# Reading an antibody interface with a DUF1934 protein

The target is a DUF1934 domain-containing protein from Mitsuokella: MSEKKPVIVKVRGSWQDAQGQKDSIRTVAKGHHYFHRGKHYVIYEDETVQEGSKVSTVLKIDGGMMTLLRKGILEQEQRFEKGCEHTSIYRTPYGNIDLSVRTEALTVDYGEVAGRIDVRYGLWVNGAFQSQNRLHIEVEEDRGA

The starting antibody Fv, with heavy (H:) and light (L:) chains each numbered sequentially: VH: QVQLQESGPGLVAPSQSLSITCTVSGFSRTSYFVNWVRQPPGKGLEWLGMIFPQNIKFYNSALKSRLSISKDNSKSQVFLKMNSLHTDDTARYYCARARGVHMYYWGQGTTLTVSS VL: DIVLTQSPASLSASVGETVTITCRASGNLNNRVAWYQQKQGKSPQLLVYYGNKLADGVPSRFSGSGSGTQYSLKINSLQPEDFGSYYCQHLYLEDSTFGGGTKLEIK

Predicted complex (target, then binder):
Amino acid sequence: MSEKKPVIVKVRGSWQDAQGQKDSIRTVAKGHHYFHRGKHYVIYEDETVQEGSKVSTVLKIDGGMMTLLRKGILEQEQRFEKGCEHTSIYRTPYGNIDLSVRTEALTVDYGEVAGRIDVRYGLWVNGAFQSQNRLHIEVEEDRGA
Amino acid sequence: QVQLQESGPGLVAPSQSLSITCTVSGFSRTSYFVNWVRQPPGKGLEWLGMIFPQNIKFYNSALKSRLSISKDNSKSQVFLKMNSLHTDDTARYYCARARGVHMYYWGQGTTLTVSS
Amino acid sequence: DIVLTQSPASLSASVGETVTITCRASGNLNNRVAWYQQKQGKSPQLLVYYGNKLADGVPSRFSGSGSGTQYSLKINSLQPEDFGSYYCQHLYLEDSTFGGGTKLEIK
């Protein structure tokens, strides 16, 4: 297990839904990186909800798969692996949602601490097609400030 | 301070379509779940639907065929569209956002009258 | 589909009294119940969530209770500002729904 290093995590999620509407979400967060048994682990708080609701996110990354784990008010374990369909339960304050993800492309360009991940995938919600999605993640060393 | 403001056409003829915009201002504009609720004059509250930050949507099953919820995160706006309006759709329309787990932030609402 | 039945539909009470409003469901709500107050001409305001948790800034004379298919809102020692309408809500994906409401009037 490598030493934990502070990082800045930049996440852009974008999508186009079945009605052709497009949107995106951008997040910048402070987090930590470590390397363990051939995998990069990136830990950050994914978003801050005003007045105290928090979601902790762990990215587990190797050259062939990314797993996204969320804990807090939102709970999820979602795998992304090129050419595969993976299902998960997305637990939310408003109920549990069955997600299916079909990963069309996964690109991992990762150094010792810093790296980039790009994922393109289809999303199904409770069995119905929702959107065509892209997830772009940049991890940079946080040299203090 | 999180604030929500609804804006809409006010008066619309039957069989036409409605578009209401919810504009959100405040600190954490893209991280909330948004719900739409209406209240006919002198009557109770009716839940219409919700949209998640990741564009996942759910609708009142009785109205689903006529409803569409969408958003534009770059403008901090959420939209309610309803087709094939009836006079029974006359109501005050609210948007509401969760703080944590339930609808804590409510707009003032905007009135829609559907009349010939 | 979940149906919420609130009772009573209206209620008259005096300042200082204690009142209880009930919300019955056609299926188990798993404590996913909120209570809202709506004063005339105003937007709803959250009072209670998860069946029994008090929202920030809500006076302790309000309390929620219940489980399964039956939930209650209790208001101890009514104050003049407590008169208005009260709604229970189940918030759960497409099953989300409100109760019919209870109008609380001064006697």

Every structure and outcome here is a computed prediction, untested by experiment.

## The heavy-chain loops and their light-chain neighbours

What does H:S31N + H:N55G do to the starting design? The variant is predicted to bind more tightly and becomes the baseline. H:Ser31 only grazes target Thr48 and Val49, whereas the longer asparagine rests against both and hydrogen-bonds to Thr48. H:Gly55 gives up contact with target Trp15 but keeps a backbone hydrogen bond to Gln130. The better reach at position 31 may explain the gain, though neither mutation is tested alone.

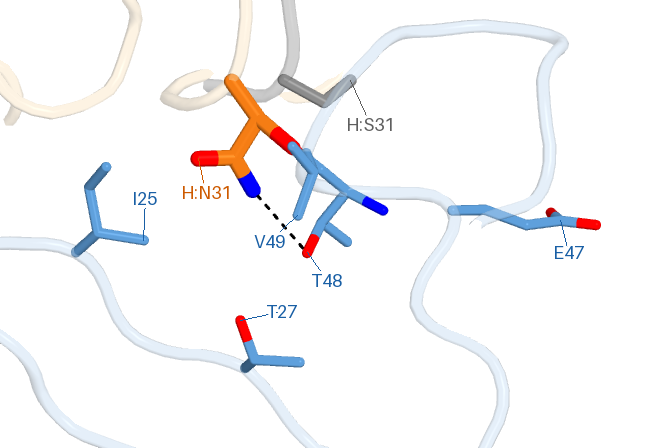
H:S31N near target Glu47, Thr48 and Val49, with the old side chain gray, the new one orange and target residues blue. Dashes in these pictures mark polar contacts in a single prediction; the text follows the consensus of the predictions, so the two can differ.

What happens when H:F58I + L:Y92N replaces two aromatic rings? Predicted binding tightens, and both mutations join the baseline. H:Ile58 keeps the hydrophobic contact with target Ile97 while losing Val125, and L:Asn92 largely withdraws from target Tyr94 and Gly95. Those losses do not explain the gain. It may arise elsewhere, as H:Arg29 forms a salt bridge with target Glu47 and H:Asn31 bonds to the backbone of Glu47 and Glu51.

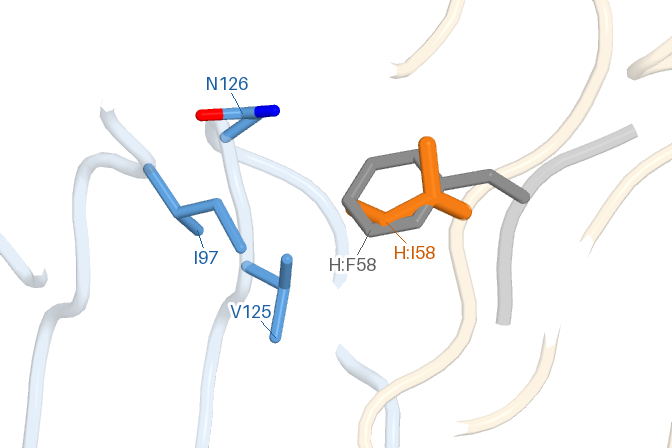
H:F58I beside target Ile97, Val125 and Asn126.

How does H:I56T + H:R99I fare? It is predicted to bind far more weakly, so the baseline stands. H:Ile56 lies against target Tyr90 and Val125, but the smaller, more polar threonine holds only Val125. H:Ile99 meets target Gln50 where arginine skimmed Glu51, and H:Asn31 loses its hold on Glu51. Poorer hydrophobic packing at position 56 is a plausible cause, although the charge removed at 99 could also matter.

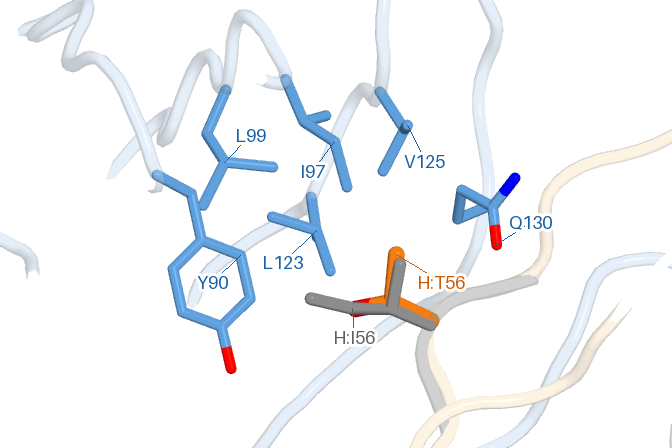
H:I56T among target Tyr90, Leu99 and Val125.

What would you expect of H:K57T + L:N31G? Predicted binding is about the same, and the pair is not kept. Threonine lacks the lysine's salt bridge to target Asp17 and its hydrogen bond to Gln19. New bonds from H:Thr57 and H:Gly55 to target Gln130 may compensate. Light-chain position 31 makes no lasting contact either way.

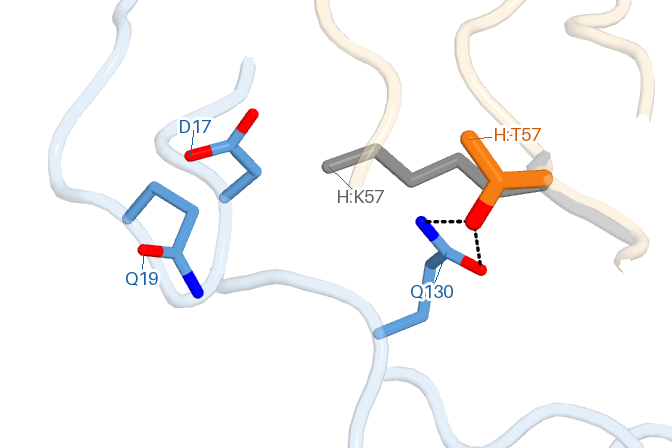
H:K57T with target Asp17, Gln19 and Gln130.

Which way does H:F33V + H:R99K move things? This variant is predicted to bind more tightly and takes over as the baseline. H:Val33 still touches target Tyr94 but no longer Gln50, while H:Lys99, like arginine, only brushes Glu51. Nearby, H:Tyr32, H:Phe52 and H:Pro53 gain contacts with target Glu51, Tyr94 and Val49 respectively, though H:Phe52 leaves Tyr90. Perhaps the smaller valine lets its neighbours settle, but the credit belongs to the pair.

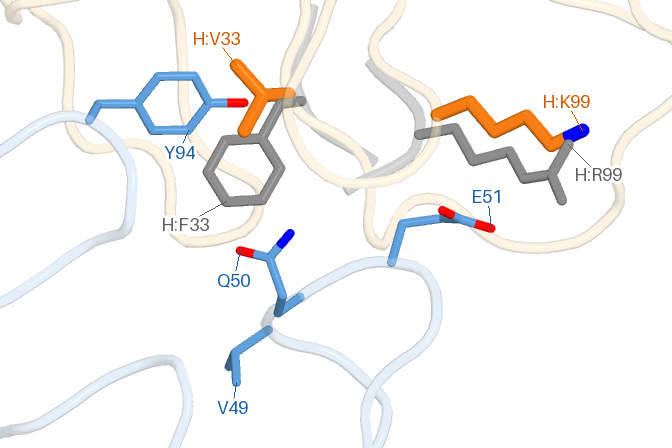
H:F33V + H:R99K near target Val49, Gln50, Glu51 and Tyr94.

## Around target Tyr90, Tyr94 and Ile97

Where does H:F52Y + L:L93F lead? The variant is predicted to bind more weakly and is dropped. H:Tyr52 retains the ring's contacts with target Thr92, Tyr94 and Ile97 and adds a hydrogen bond to Thr92. L:Phe93, like leucine, covers target Tyr94 through Ile97. The contacts offer no explanation for the decline, which shows that an extra hydrogen bond guarantees little.

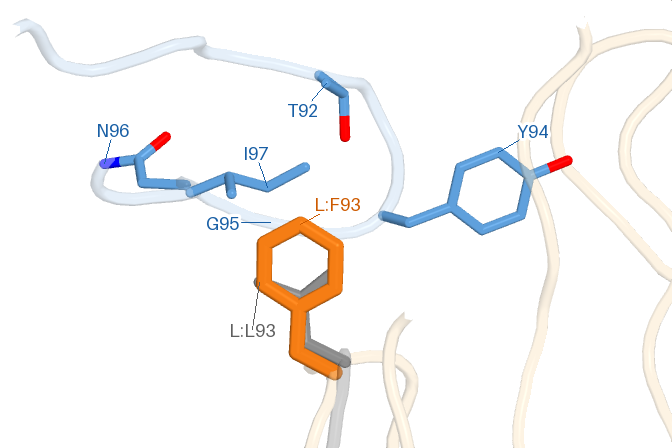
L:L93F alongside target Tyr94, Gly95, Asn96 and Ile97.

And H:I56P + H:K99T? Modelled binding is much weaker, leaving the baseline unchanged. H:Ile56 nestles against target Tyr90, Leu99 and Val125, whereas proline makes only glancing contacts and also constrains the backbone. Position 99 stays at the fringe of target Glu51. This again suggests that the hydrophobic patch needs isoleucine's bulk, though both variants at position 56 also remove the positive charge at 99.

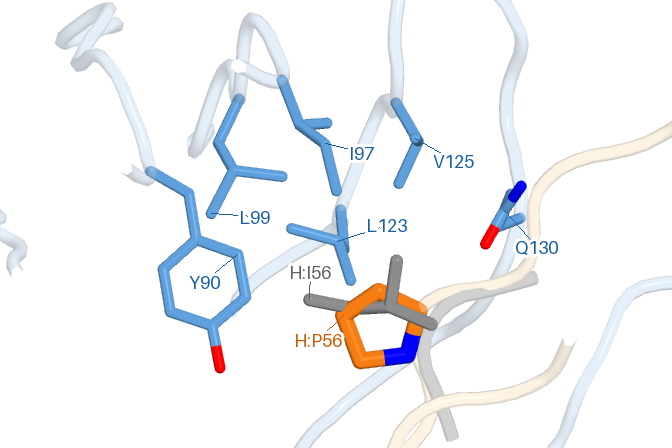
H:I56P among target Tyr90, Leu99, Leu123 and Val125.

What comes of H:Q54E + L:R32K? Predicted binding hardly moves, and neither mutation is adopted. Glutamate resembles glutamine in shape and preserves the hydrogen bond to target Tyr90, while its packing shifts from Val49 to Tyr90. L:Lys32, like the arginine before it, only skirts target Pro93 and Tyr94.

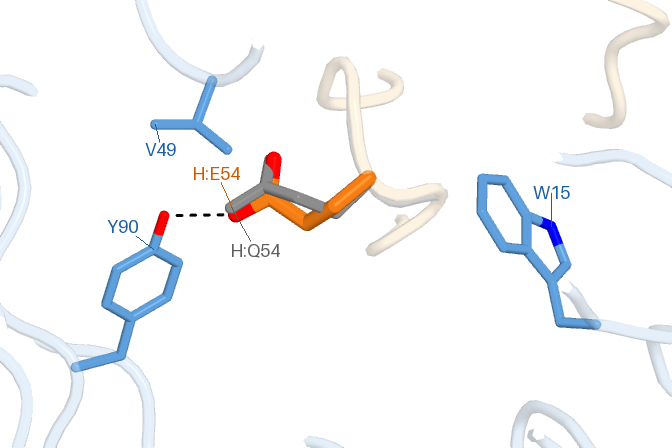
H:Q54E with target Trp15, Val49 and Tyr90.

How are two acidic side chains, H:I58E + L:L91D, received? The variant is predicted to bind far more weakly and is set aside. H:Glu58 stays against target Ile97 and gains a hydrogen bond to Asn126, but L:Asp91 nearly loses the leucine's contact with target Tyr94. Charged groups are costly to strip of water beside nonpolar surfaces, so either mutation could be responsible.

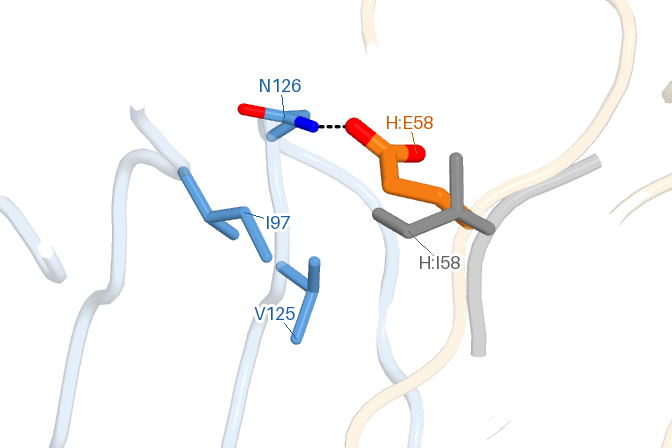
H:I58E beside target Ile97, Val125 and Asn126.

What about H:I58P + H:V101T? Predicted binding weakens sharply, and the baseline holds. H:Pro58 loses target Ile97 and finds no steady partner. H:Thr101 keeps target Pro93 but lacks the valine's packing and backbone hydrogen bond with Tyr94. Each mutation removes a nonpolar contact from the same stretch of target, so both may contribute.

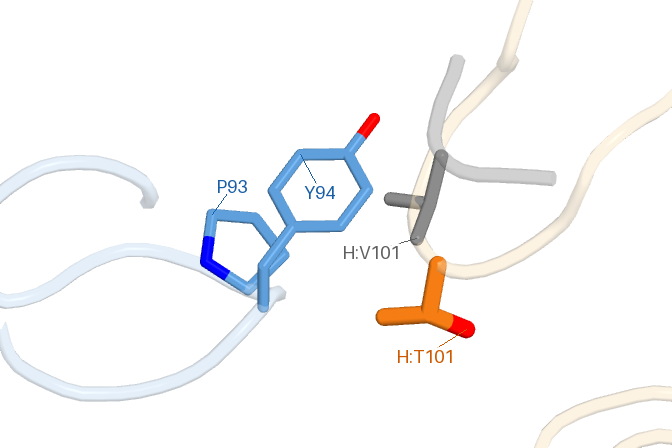
H:V101T next to target Pro93 and Tyr94.

## The target's Glu51 loop, Tyr94 loop and Asp17 strand

How does H:F27Y + H:R97I compare with the baseline? It is predicted to bind about equally well and is not carried forward. Replacing H:Arg97 removes a salt bridge to target Glu51, while H:Tyr27 hydrogen-bonds to that same glutamate, which phenylalanine scarcely reached. One polar partner may substitute for the other, or the bridge may contribute little.

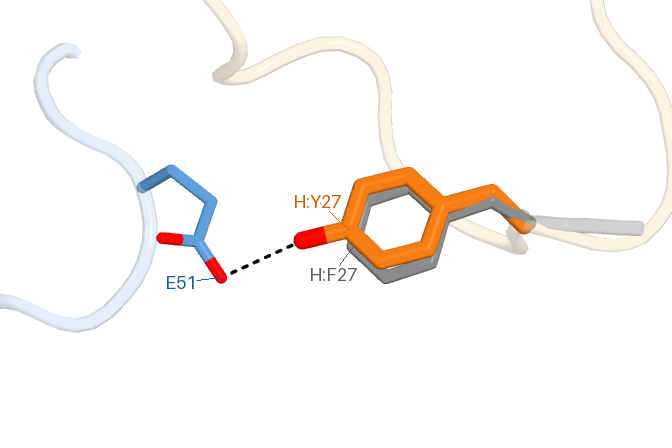
H:F27Y near target Glu51.

What, then, of H:F52L + H:R97H? Much weaker binding is predicted, and the pair is discarded. H:Leu52 barely reaches target Thr92, Tyr94 and Ile97, all of which the phenylalanine ring pressed against. H:His97 loses the bridge to target Glu51. Since the previous variant tolerates losing that bridge, the missing ring is the likelier cause, although here there is no H:Tyr27 to compensate.

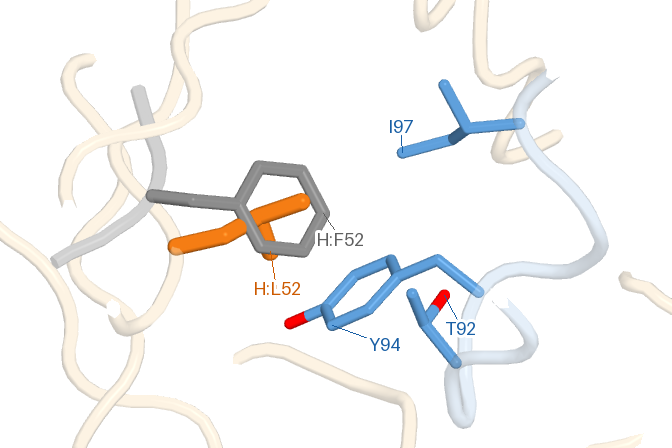
H:F52L with target Thr92, Tyr94 and Ile97.

How does H:K57N + L:L91F turn out? Predicted binding is essentially level, so the baseline remains. H:Asn57 keeps the backbone hydrogen bond to target Gln130 while giving up Asp17 and Gln19, again suggesting that the lysine's charge is dispensable. L:Phe91 lies against target Tyr94 as leucine does, preserving a contact that aspartate largely lost.

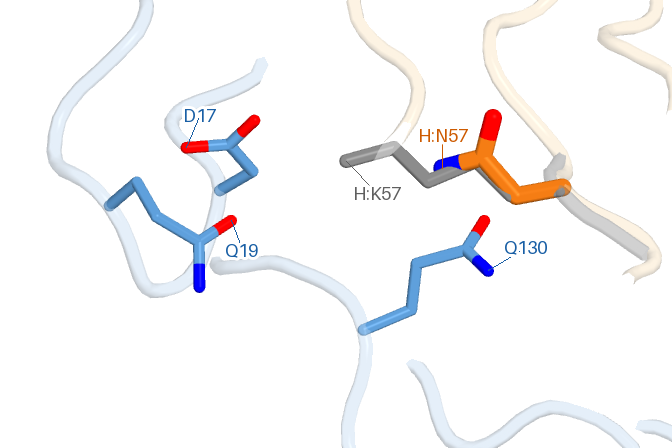
H:K57N with target Asp17, Gln19 and Gln130.

What follows from H:F52W + L:L93F? This variant is predicted to bind far more weakly and is not retained. H:Trp52 reaches target Leu74 but leaves Ile97. L:Phe93 now touches only target Tyr94, without the leucine's backbone hydrogen bond. The earlier H:F52Y + L:L93F differs only at position 52 and suffers less, so tryptophan is the poorer partner for L:Phe93, perhaps because its bulk displaces the target loop.

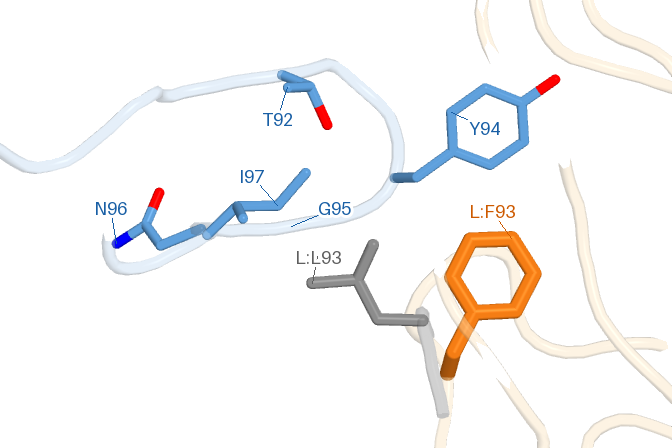
L:L93F near target Thr92, Tyr94, Gly95, Asn96 and Ile97.

What is the effect of H:Q54E + H:G100N? Little changes in predicted binding, and the baseline is kept. H:Glu54 again maintains the hydrogen bond to target Tyr90. H:Gly100 bonds through its backbone to target Gln50 and Glu51, while asparagine retains only the bond to Gln50, at no evident cost to the pair.

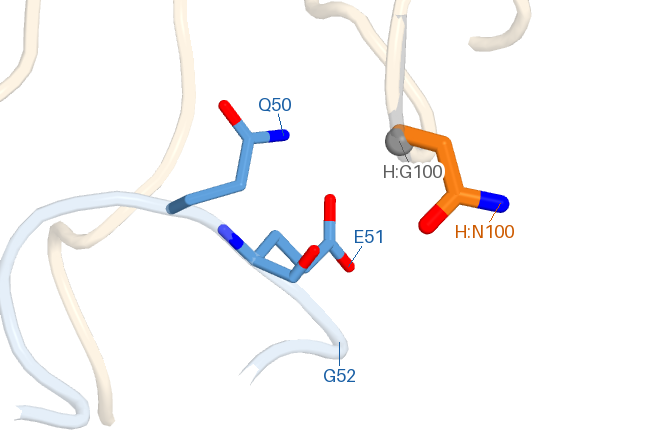
H:G100N beside target Gln50, Glu51 and Gly52.

## The whole interface

The best design carries H:S31N + H:F33V + H:N55G + H:F58I + H:R99K + L:Y92N. It is predicted to bind far more tightly than the start, with a confidently modelled interface.

Its sequence: VH: QVQLQESGPGLVAPSQSLSITCTVSGFSRTNYVVNWVRQPPGKGLEWLGMIFPQGIKIYNSALKSRLSISKDNSKSQVFLKMNSLHTDDTARYYCARAKGVHMYYWGQGTTLTVSS VL: DIVLTQSPASLSASVGETVTITCRASGNLNNRVAWYQQKQGKSPQLLVYYGNKLADGVPSRFSGSGSGTQYSLKINSLQPEDFGSYYCQHLNLEDSTFGGGTKLEIK

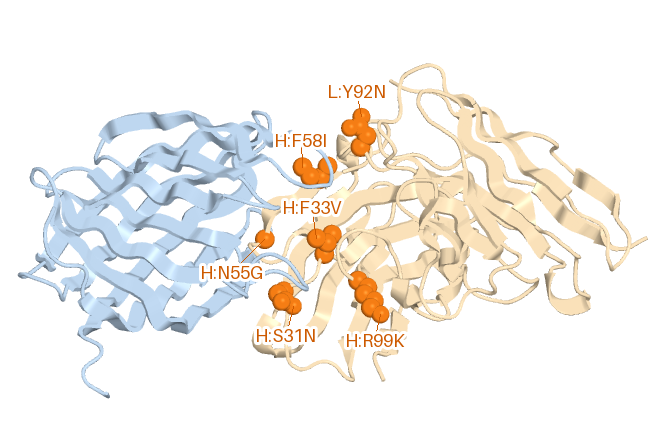
The final complex, with the target pale blue, the binder pale orange and side chains that differ from the start as orange spheres.

So what does this target want? The predictions favor well-fitted nonpolar side chains around its Pro93, Tyr94 and Ile97: phenylalanine at H:52, isoleucine at H:58, valine at H:101, leucine at L:93, and leucine or phenylalanine at L:91. They also favor H:Ile56 against target Tyr90, Leu99 and Val125. A hydrogen-bonding H:Asn31 and a compact H:Val33 each accompany gains, whereas H:54 accepts glutamine or glutamate and H:57 manages without its salt bridge.

Because the mutations come in pairs, these preferences remain inferences. The predictions argue against replacing H:Phe52, shortening H:Ile56 while neutralizing H:99, and putting proline or acidic side chains where the binder meets the target's hydrophobic surface, even when a new hydrogen bond comes with the change.